The protein component of bacterial ribonuclease P offered a binder an awkward surface: greasy patches, basic side chains and acidic side chains lay close together, so a group that suited one spot could be repelled a short distance away. The protein helps a catalytic RNA trim precursor tRNAs. The binder was a nanobody, a single antibody domain that reaches its target mainly through three loops, CDR1, CDR2 and CDR3. Every structure, contact and binding outcome described here was computed, and none was measured at the bench.

Target, ribonuclease P protein component: MAVRVRRLMVRSDFLKVKLGRRASTQSFVVQYLDVEAEDGLAVGFTASTKGVGNAVARNRARRRLKAVFDEVCRLNPDAAGQGKWLVLVAKAPILEIDYKYLVKDMRKALTEAGITC
Starting nanobody: QVQLQESGGGLVQAGGSLRLSCAASGTIYIITVMGWYRQAPGKERELVASIDSGGKADYADSVKGRFTISRDNAKNTVYLQMNSLKPEDTAVYYCAVVAEPRGRRGSLYLYWGQGTQVTVSS

The two are predicted to dock like this:
């Protein structure tokens, strides 16, 4: 059966991942937590008013993060079996950074977090 | 289900040291990460340090170089060695643990200790 990357959606799950490790880029942070491989890969996306701005800006930030994560990792069928919980936290530069640099930064940050994509 | 017992807080002069401990006990589970938060009066609770099961640690910038986190996986115990203490380190320190019940997919639980007071006098 196909294993899928799960979504983390609730604040309590984000708090759990916050206790874990982090990998930072100029436009986002990857917070990550090792779990058993059977639990698979889960990812959440967040943007705050303080860090990013108003609702339009936050929605755009989350959309850009999700798009680049999908391209770099989620669409690889082997990614979902890795035991990690991730939270991707937007920083303001994500609103203006060129997409090609987002892709490069995402590959580097996920590699630092020990994720094979 | 998981119970956390903290110890090692107290009163110390600036420049001094304290070592906090937190032992986790309870139901069958895997402890994924252990760490310490602190909360000073009138401030938000902040993450101080965390350590994963492989011994890799992260620290808040305000404590880097002064605090060391470690864990004993056999005892499910986490330690925080606090050196070169400053009055601004005064807070209630809370042990925090993320645990994964054995045999239950997608379930992680966050547990908190009751807190131990650390007071650093100038």
């Amino acid at each position: 059966m196909a294993v899928r990357v799960r979504r983390l959606m609730v604040r309590s799950d984000f708090l759990k991942v916050k206790l874990g490790r982090r990998a930072s880029t100029q436009s986002f942070v990857v917070q990550y937590l090792d779990v058993e491989a059977e639990d698979g890969l889960a990812v959440g996306f967040t943007a705050s008013t303080k860090g990013v701005g108003n609702a339009v800006a936050r929605n755009r930030a989350r959309r850009r993060l999700k798009a680049v994560f999908d391209e770099v990792c989620r669409l690889n069928p082997d990614a979902a079996g890795q035991g990690k919980w991730l939270v991707l936290v937007a920083k303001a530069p994500i609103l203006e950074i060129d997409y090609k640099y987002l892709v490069k930064d995402m590959r580097k940050a996920l590699t630092e977090a020990g994720i094979t994509c | 289900q998981v119970q956390l017992q903290e110890s090692g807080g107290g009163l110390v002069q600036a420049g001094g040291s304290l070592r906090l401990s937190c032992a986790a006990s309870g139901t069958i589970y895997i402890i994924t990460v252990m760490g310490w938060y602190r909360q000073a009066p009138g401030k938000e609770r902040e993450l101080v340090a965390s350590i994963d099961s492989g011994g890799k640690a992260d620290y808040a910038d305000s404590v880097k170089g002064r605090f060391t986190i470690s864990r004993d996986n056999a005892k499910n115990t986490v330690y925080l060695q606090m050196n070169s203490l400053k009055p601004e380190d005064t807070a209630v320190y809370y042990c925090a643990v993320v645990a994964e019940p054995r045999g239950r997919r997608g379930s992680l639980y966050l547990y908190w200790g009751q807190g131990t007071q650390v007071t650093v006098s100038s």

Residues were numbered sequentially along each chain as shown, not by an antibody scheme. On the target, Leu15, Leu19, Leu33, Val35 and Trp85 supplied greasy surface, Lys16, Lys18, Arg21 and Arg22 positive charge, and Asp34, Glu36, Glu38 and Asp39 negative charge. The starting nanobody was the first "current lead". Each step tried one or two replacements on the current lead, which changed only when a variant was predicted to bind better.

The first step paired G35F with S50A. Binder Gly35, in CDR1, sat at the edge of contact with target Leu19. Binder Ser50, in CDR2, packed against Leu19, and its side chain hydrogen-bonded to that residue's backbone. G35F and S50A on the binder: predicted binding far down versus the current lead, which was kept. The model no longer settled on a trustworthy placement, so no new contacts could be read. A large aromatic ring in place of glycine may have been too bulky, but alanine also removed a hydroxyl, and the pair could not separate the two effects.

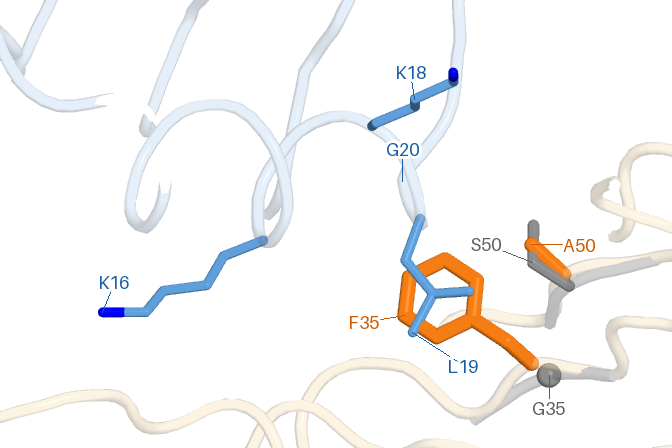
Replacements G35F and S50A, with the variant laid onto the earlier pose, near target Lys16, Lys18, Leu19 and Gly20; old side chains are gray, new ones orange and target residues blue. The close-ups each come from a single predicted structure, whose polar contacts are dashed; a bond that most other predictions lack is treated as absent in the text.

The next step combined D52E and L108N. Binder Asp52, in CDR2, lay near target Asp34, an uncomfortable pairing of like charges. Binder Leu108, in CDR3, packed on Val35 and Trp85 while its own backbone hydrogen-bonded to Lys16. Introducing D52E and L108N gave a steep decline in predicted binding, and the current lead stayed. The variant had no reliable predicted pose. One plausible contributor was polar asparagine replacing leucine beside greasy Val35 and Trp85.

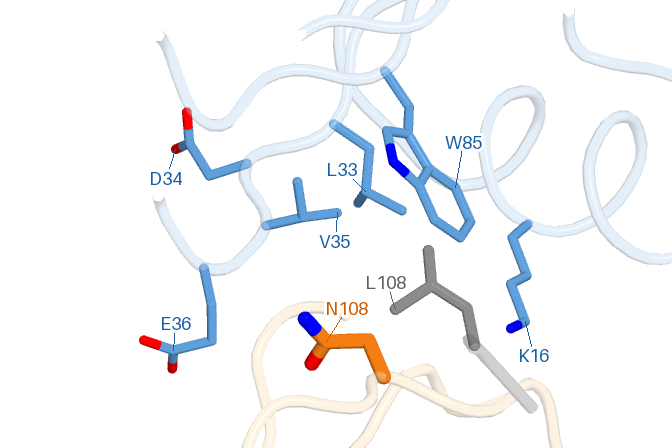
Replacement L108N near target Lys16, Leu33, Asp34, Val35, Glu36 and Trp85.

L110P came next, alone. Binder Leu110, in CDR3, made only marginal contact with target Leu15, Lys16 and Leu19. Mutant L110P, with the current lead as reference: predicted far worse, so the lead did not change. The complex could not be modelled with confidence. The modest contacts of Leu110 did not explain so large a drop; proline's rigid ring may have disturbed the loop itself.

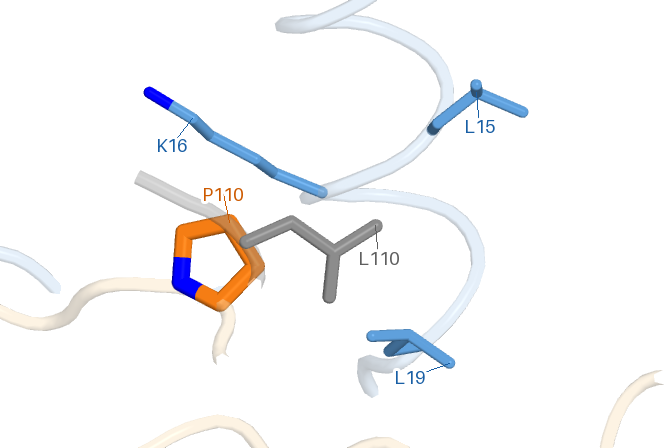
Replacement L110P near target Leu15, Lys16 and Leu19.

Then T32D was joined to L108D. Binder Thr32, in CDR1, packed on target Leu33; Leu108 held the contacts already described. T32D and L108D on the binder: predicted binding far down versus the current lead, which remained in place. Again, no dependable interface emerged. Both replacements put a negative charge beside greasy surface, a likely mismatch, though their separate shares were unknown.

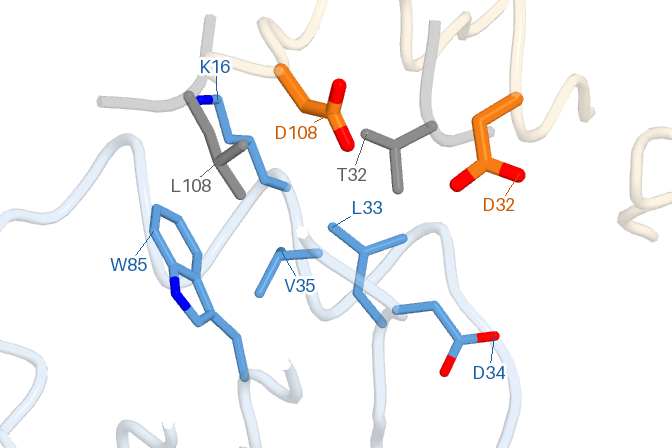
Replacements L108D and T32D near target Lys16, Leu33, Asp34, Val35 and Trp85.

The following step changed two CDR3 neighbors, A96Y and V98I. Binder Ala96 packed on target Leu19, and binder Val98 on Lys16 and Leu19. Introducing A96Y and V98I brought a large decline in predicted binding, and the current lead was retained. The predicted placement was too uncertain to interpret. Both new side chains were larger, tyrosine much more so, and crowding around Leu19 was a reasonable suspicion.

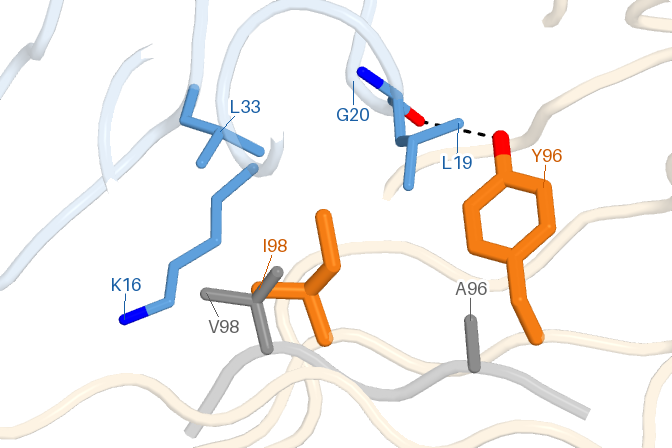
Replacements V98I and A96Y near target Lys16, Leu19, Gly20 and Leu33.

D58E and E100Y were tried together. Binder Asp58, in CDR2, packed on target Arg21 and formed a salt bridge with it. Binder Glu100, in CDR3, packed on Glu36 and hydrogen-bonded to its backbone, but carried its negative charge close to both Glu36 and Asp39. Mutant D58E plus E100Y, with the current lead as reference: predicted better, and this variant became the current lead.

Glu58 kept the packing and salt bridge with Arg21 and added a hydrogen bond to the backbone of Arg22. Tyr100 kept the hydrogen bond to the Glu36 backbone and packed on Val35 and Glu36. Elsewhere, binder Thr32 gained a hydrogen bond to the backbone of Asp34, and binder Arg102 packed on Glu36 and formed a salt bridge with it. Removing a negative charge from an acidic neighborhood probably helped, but the two replacements were never tested apart.

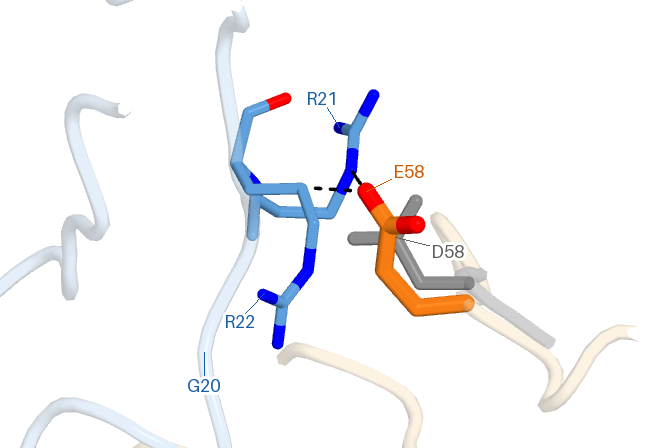
Replacement D58E near target Gly20, Arg21 and Arg22.

From this new lead, V33F was paired with G106N. Binder Val33, in CDR1, packed on target Leu19 and Leu33. Binder Gly106, in CDR3, hydrogen-bonded through its backbone to Asp39. V33F and G106N on the binder: predicted binding far down versus the current lead, which was kept. The model gave no pose worth reading. Phenylalanine was much larger than valine and asparagine larger than glycine, so either could have crowded its surroundings.

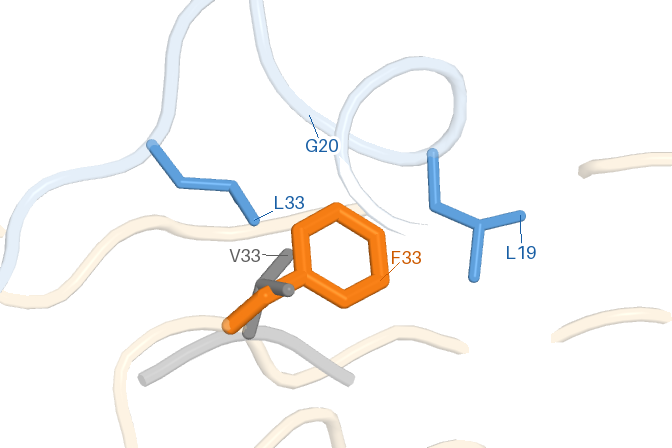
Replacement V33F near target Leu19, Gly20 and Leu33.

Position 33 was then changed by itself, with V33L. Val33 still packed on target Leu19 and Leu33. Introducing V33L produced a decline in predicted binding, and the current lead stood. Leu33 of the binder touched target Leu19, Gly20 and Leu33, and elsewhere Asp52 gained a salt bridge with Arg21 and Leu110 packed on Leu19. In exchange, binder Thr32 lost its packing on target Leu33, and binder Leu47 and Ser50 lost theirs on Leu19. The bulkier side chain probably improved its own contacts at its neighbors' expense.

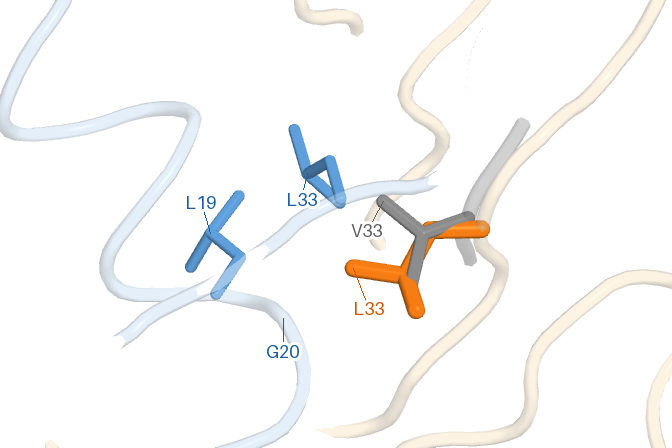
Replacement V33L near target Leu19, Gly20 and Leu33.

G35A tested a much smaller change at position 35, where Gly35 was only marginally in contact with target Leu19. Mutant G35A, with the current lead as reference: predicted far worse, and the lead was unchanged. Ala35 itself made no lasting contact with the target. Binder Leu108 gained packing on Lys16, but Ser50 lost its packing on Leu19 and Glu58 its hydrogen bond to the Arg22 backbone. Lys56 also moved out of the neighborhood of like-charged Arg21. Even one added methyl group may have been too much here.

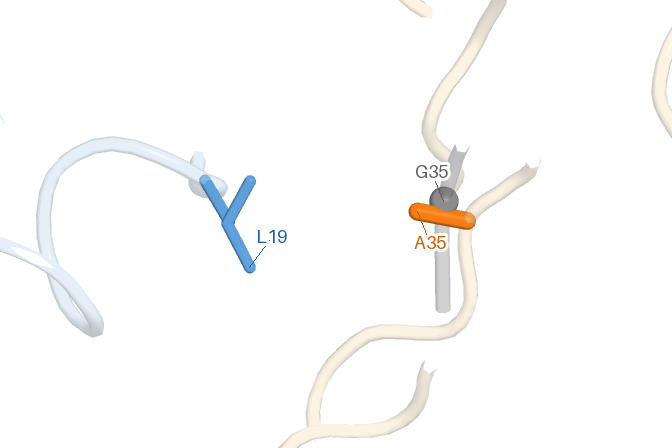
Replacement G35A near target Leu19.

R105K exchanged one positive side chain for another. Binder Arg105, in CDR3, hydrogen-bonded to the backbone of target Glu38 and packed on Asp39. R105K on the binder: predicted binding flat versus the current lead, which was not replaced. Lys105 made only slight contact with Glu38 and Asp39. Keeping the positive charge near two acids may have compensated for the lost contacts.

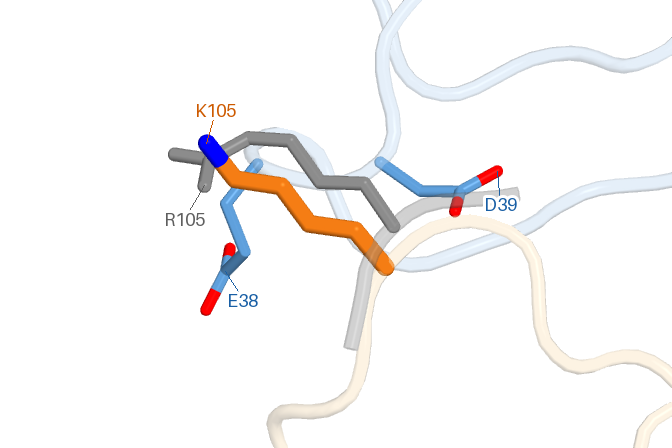
Replacement R105K near target Glu38 and Asp39.

D52L and G106Y followed as a pair. Binder Asp52 was near like-charged target Asp34, and the backbone of Gly106 hydrogen-bonded to Asp39. Introducing D52L and G106Y caused a severe decline in predicted binding, so the current lead carried on. No confident arrangement was found. Tyrosine's bulk in place of glycine was one possible cause, but the loss of Asp52 could not be excluded.

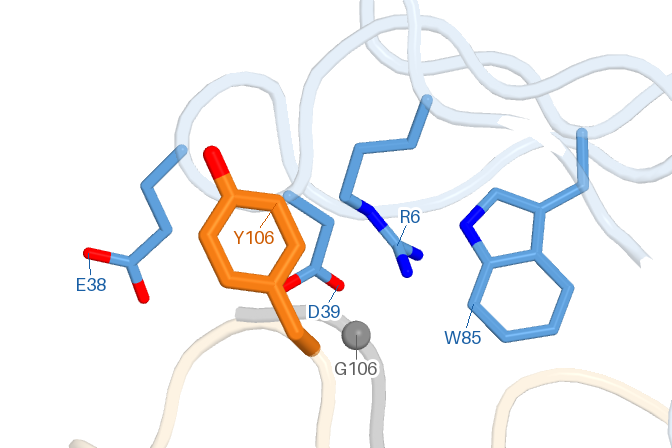
Replacement G106Y near target Arg6, Glu38, Asp39 and Trp85.

Two adjacent CDR1 residues were changed next, by T32Y and V33F. Binder Thr32 packed on target Leu33 and hydrogen-bonded to the backbone of Asp34, while Val33 packed on Leu19 and Leu33. Mutant T32Y plus V33F, with the current lead as reference: predicted far worse, and the lead was kept. The interface was not resolved with confidence. Two aromatic rings side by side probably demanded more room than this surface offered.

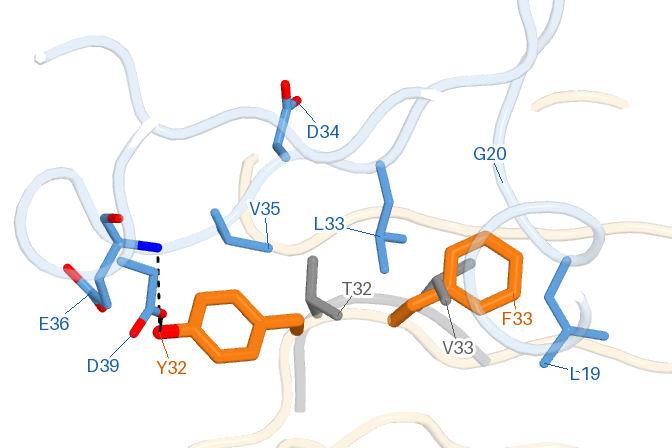
Replacements T32Y and V33F near target Leu19, Gly20, Leu33, Asp34, Val35, Glu36 and Asp39.

T32N altered position 32 alone, replacing the Thr32 that packed on target Leu33 and hydrogen-bonded to the Asp34 backbone. T32N on the binder: predicted binding up versus the current lead, and the variant took over that role. Asn32 reproduced both contacts, so the local picture did not explain the gain. Elsewhere, Tyr100 added packing on Asp39 and a hydrogen bond to it, while Arg102 lost its packing and salt bridge with Glu36, and Arg105 its packing on Asp39. The new Tyr100 contacts may have outweighed those losses.

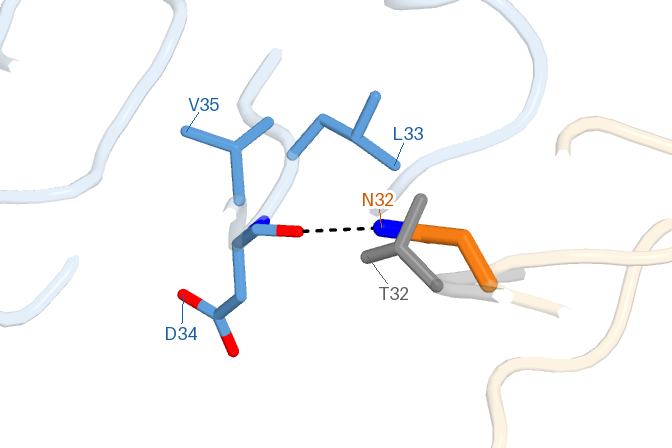
Replacement T32N near target Leu33, Asp34 and Val35.

V33T was then combined with R105V. In this lead, Val33 packed on target Leu19 and Leu33, whereas Arg105 no longer had a lasting contact. Introducing V33T and R105V yielded no real shift in predicted binding, and the current lead was retained. Thr33 kept both packing contacts and added a hydrogen bond to the Leu19 backbone; Val105 only grazed Glu38, and Val98 gained packing on Leu19. Threonine is close to valine in size, which probably let it fit.

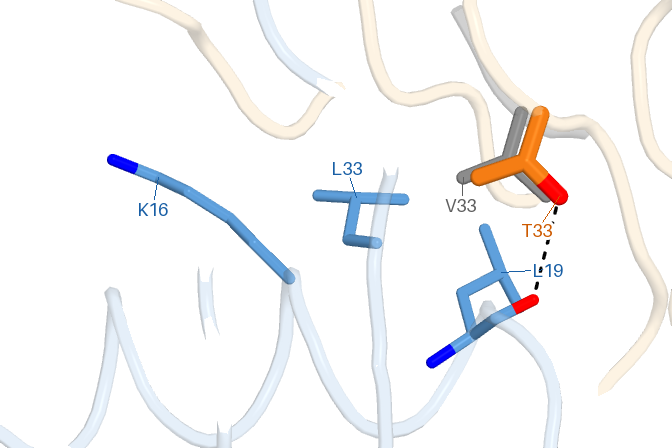
Replacement V33T near target Lys16, Leu19 and Leu33.

I30R placed a positive charge in CDR1, where binder Ile30 had only slight contact with target Glu36. Mutant I30R, with the current lead as reference: predicted equivalent, so the lead stayed. Arg30 did form a salt bridge with Glu36, as opposite charges would suggest. The contacts did not show why this brought no net gain.

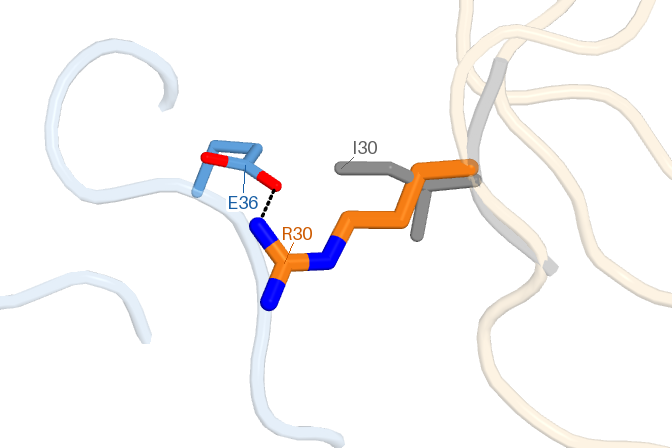
Replacement I30R near target Glu36.

S50E and L108R were introduced together. Binder Ser50 packed on target Leu19 and hydrogen-bonded to its backbone; Leu108 packed on Lys16 and Trp85, with its backbone hydrogen-bonded to Lys16. S50E and L108R on the binder: predicted binding far down versus the current lead, which was left as it was. The model offered no convincing pose. Arginine beside Lys16 would have brought like charges together, a possible contributor alongside the larger, charged side chain at position 50.

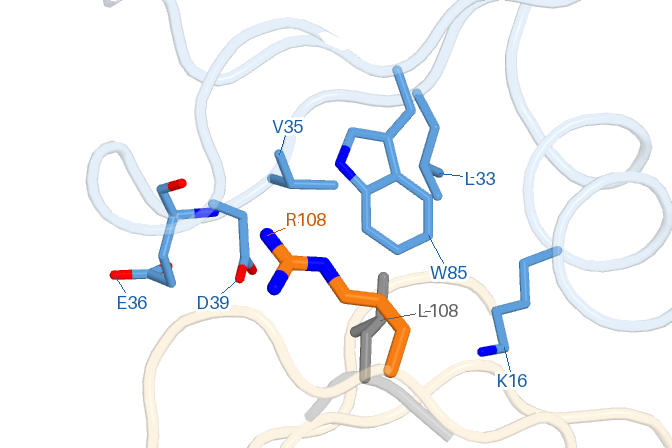
Replacement L108R, with the variant laid onto the earlier pose, near target Lys16, Leu33, Val35, Glu36, Asp39 and Trp85.

The best design overall was therefore the starting nanobody with D58E, E100Y and T32N. It was predicted to bind far better than the start, with a confidently modelled interface.

Final nanobody: QVQLQESGGGLVQAGGSLRLSCAASGTIYIINVMGWYRQAPGKERELVASIDSGGKAEYADSVKGRFTISRDNAKNTVYLQMNSLKPEDTAVYYCAVVAYPRGRRGSLYLYWGQGTQVTVSS

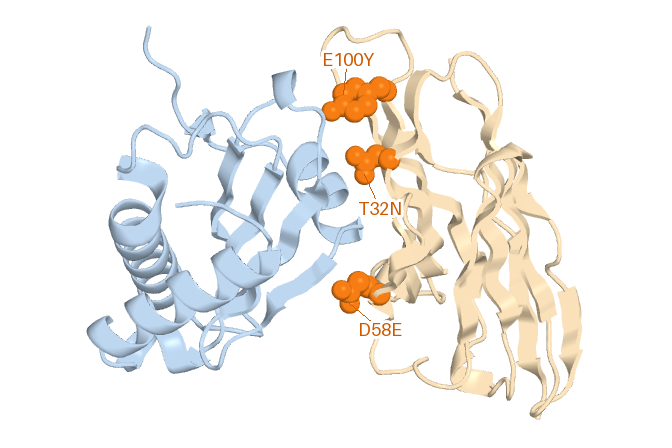
The whole final complex, with the target in pale blue, the binder in pale orange, and the side chains that differ from the start, Asn32, Glu58 and Tyr100, as orange spheres.

Taken together, the predictions favored a binder that matched each part of this mixed surface separately. Around target Leu19 and Leu33, they favored compact side chains. At position 33, valine served well and threonine was tolerated alongside R105V; leucine was worse by itself, and phenylalanine appeared only in pairs that fell far behind. Position 35 favored glycine, since even alanine alone was costly. Ser50, Ala96 and Val98 also contacted this region, but their replacements were tested only in pairs, so their individual needs remain uncertain.

Next to the basic pair Arg21 and Arg22, the predictions favored an acid at position 58, with glutamate reaching both in the final model. Near acidic Glu36 and Asp39, they favored tyrosine at position 100, an uncharged side chain able to pack and hydrogen-bond, though its benefit was never separated from that of Glu58. At position 32, a small polar side chain suited the spot beside Leu33 and Asp34, with asparagine favored over threonine; aspartate and tyrosine there appeared only in poorly predicted pairs.

Leucine remained the favored choice at position 108, by Lys16 and Trp85. Asparagine, aspartate and arginine all accompanied large predicted losses, but always with a second replacement. Leu110 was best kept clear of proline. Asp52 and Gly106 are sensibly left alone until tested singly. Positions 30 and 105 were more forgiving, and a new salt bridge at position 30 brought no predicted gain. The main things to avoid were added bulk near Leu19, negative charge near the acidic patch, and the assumption that one more contact must mean stronger binding.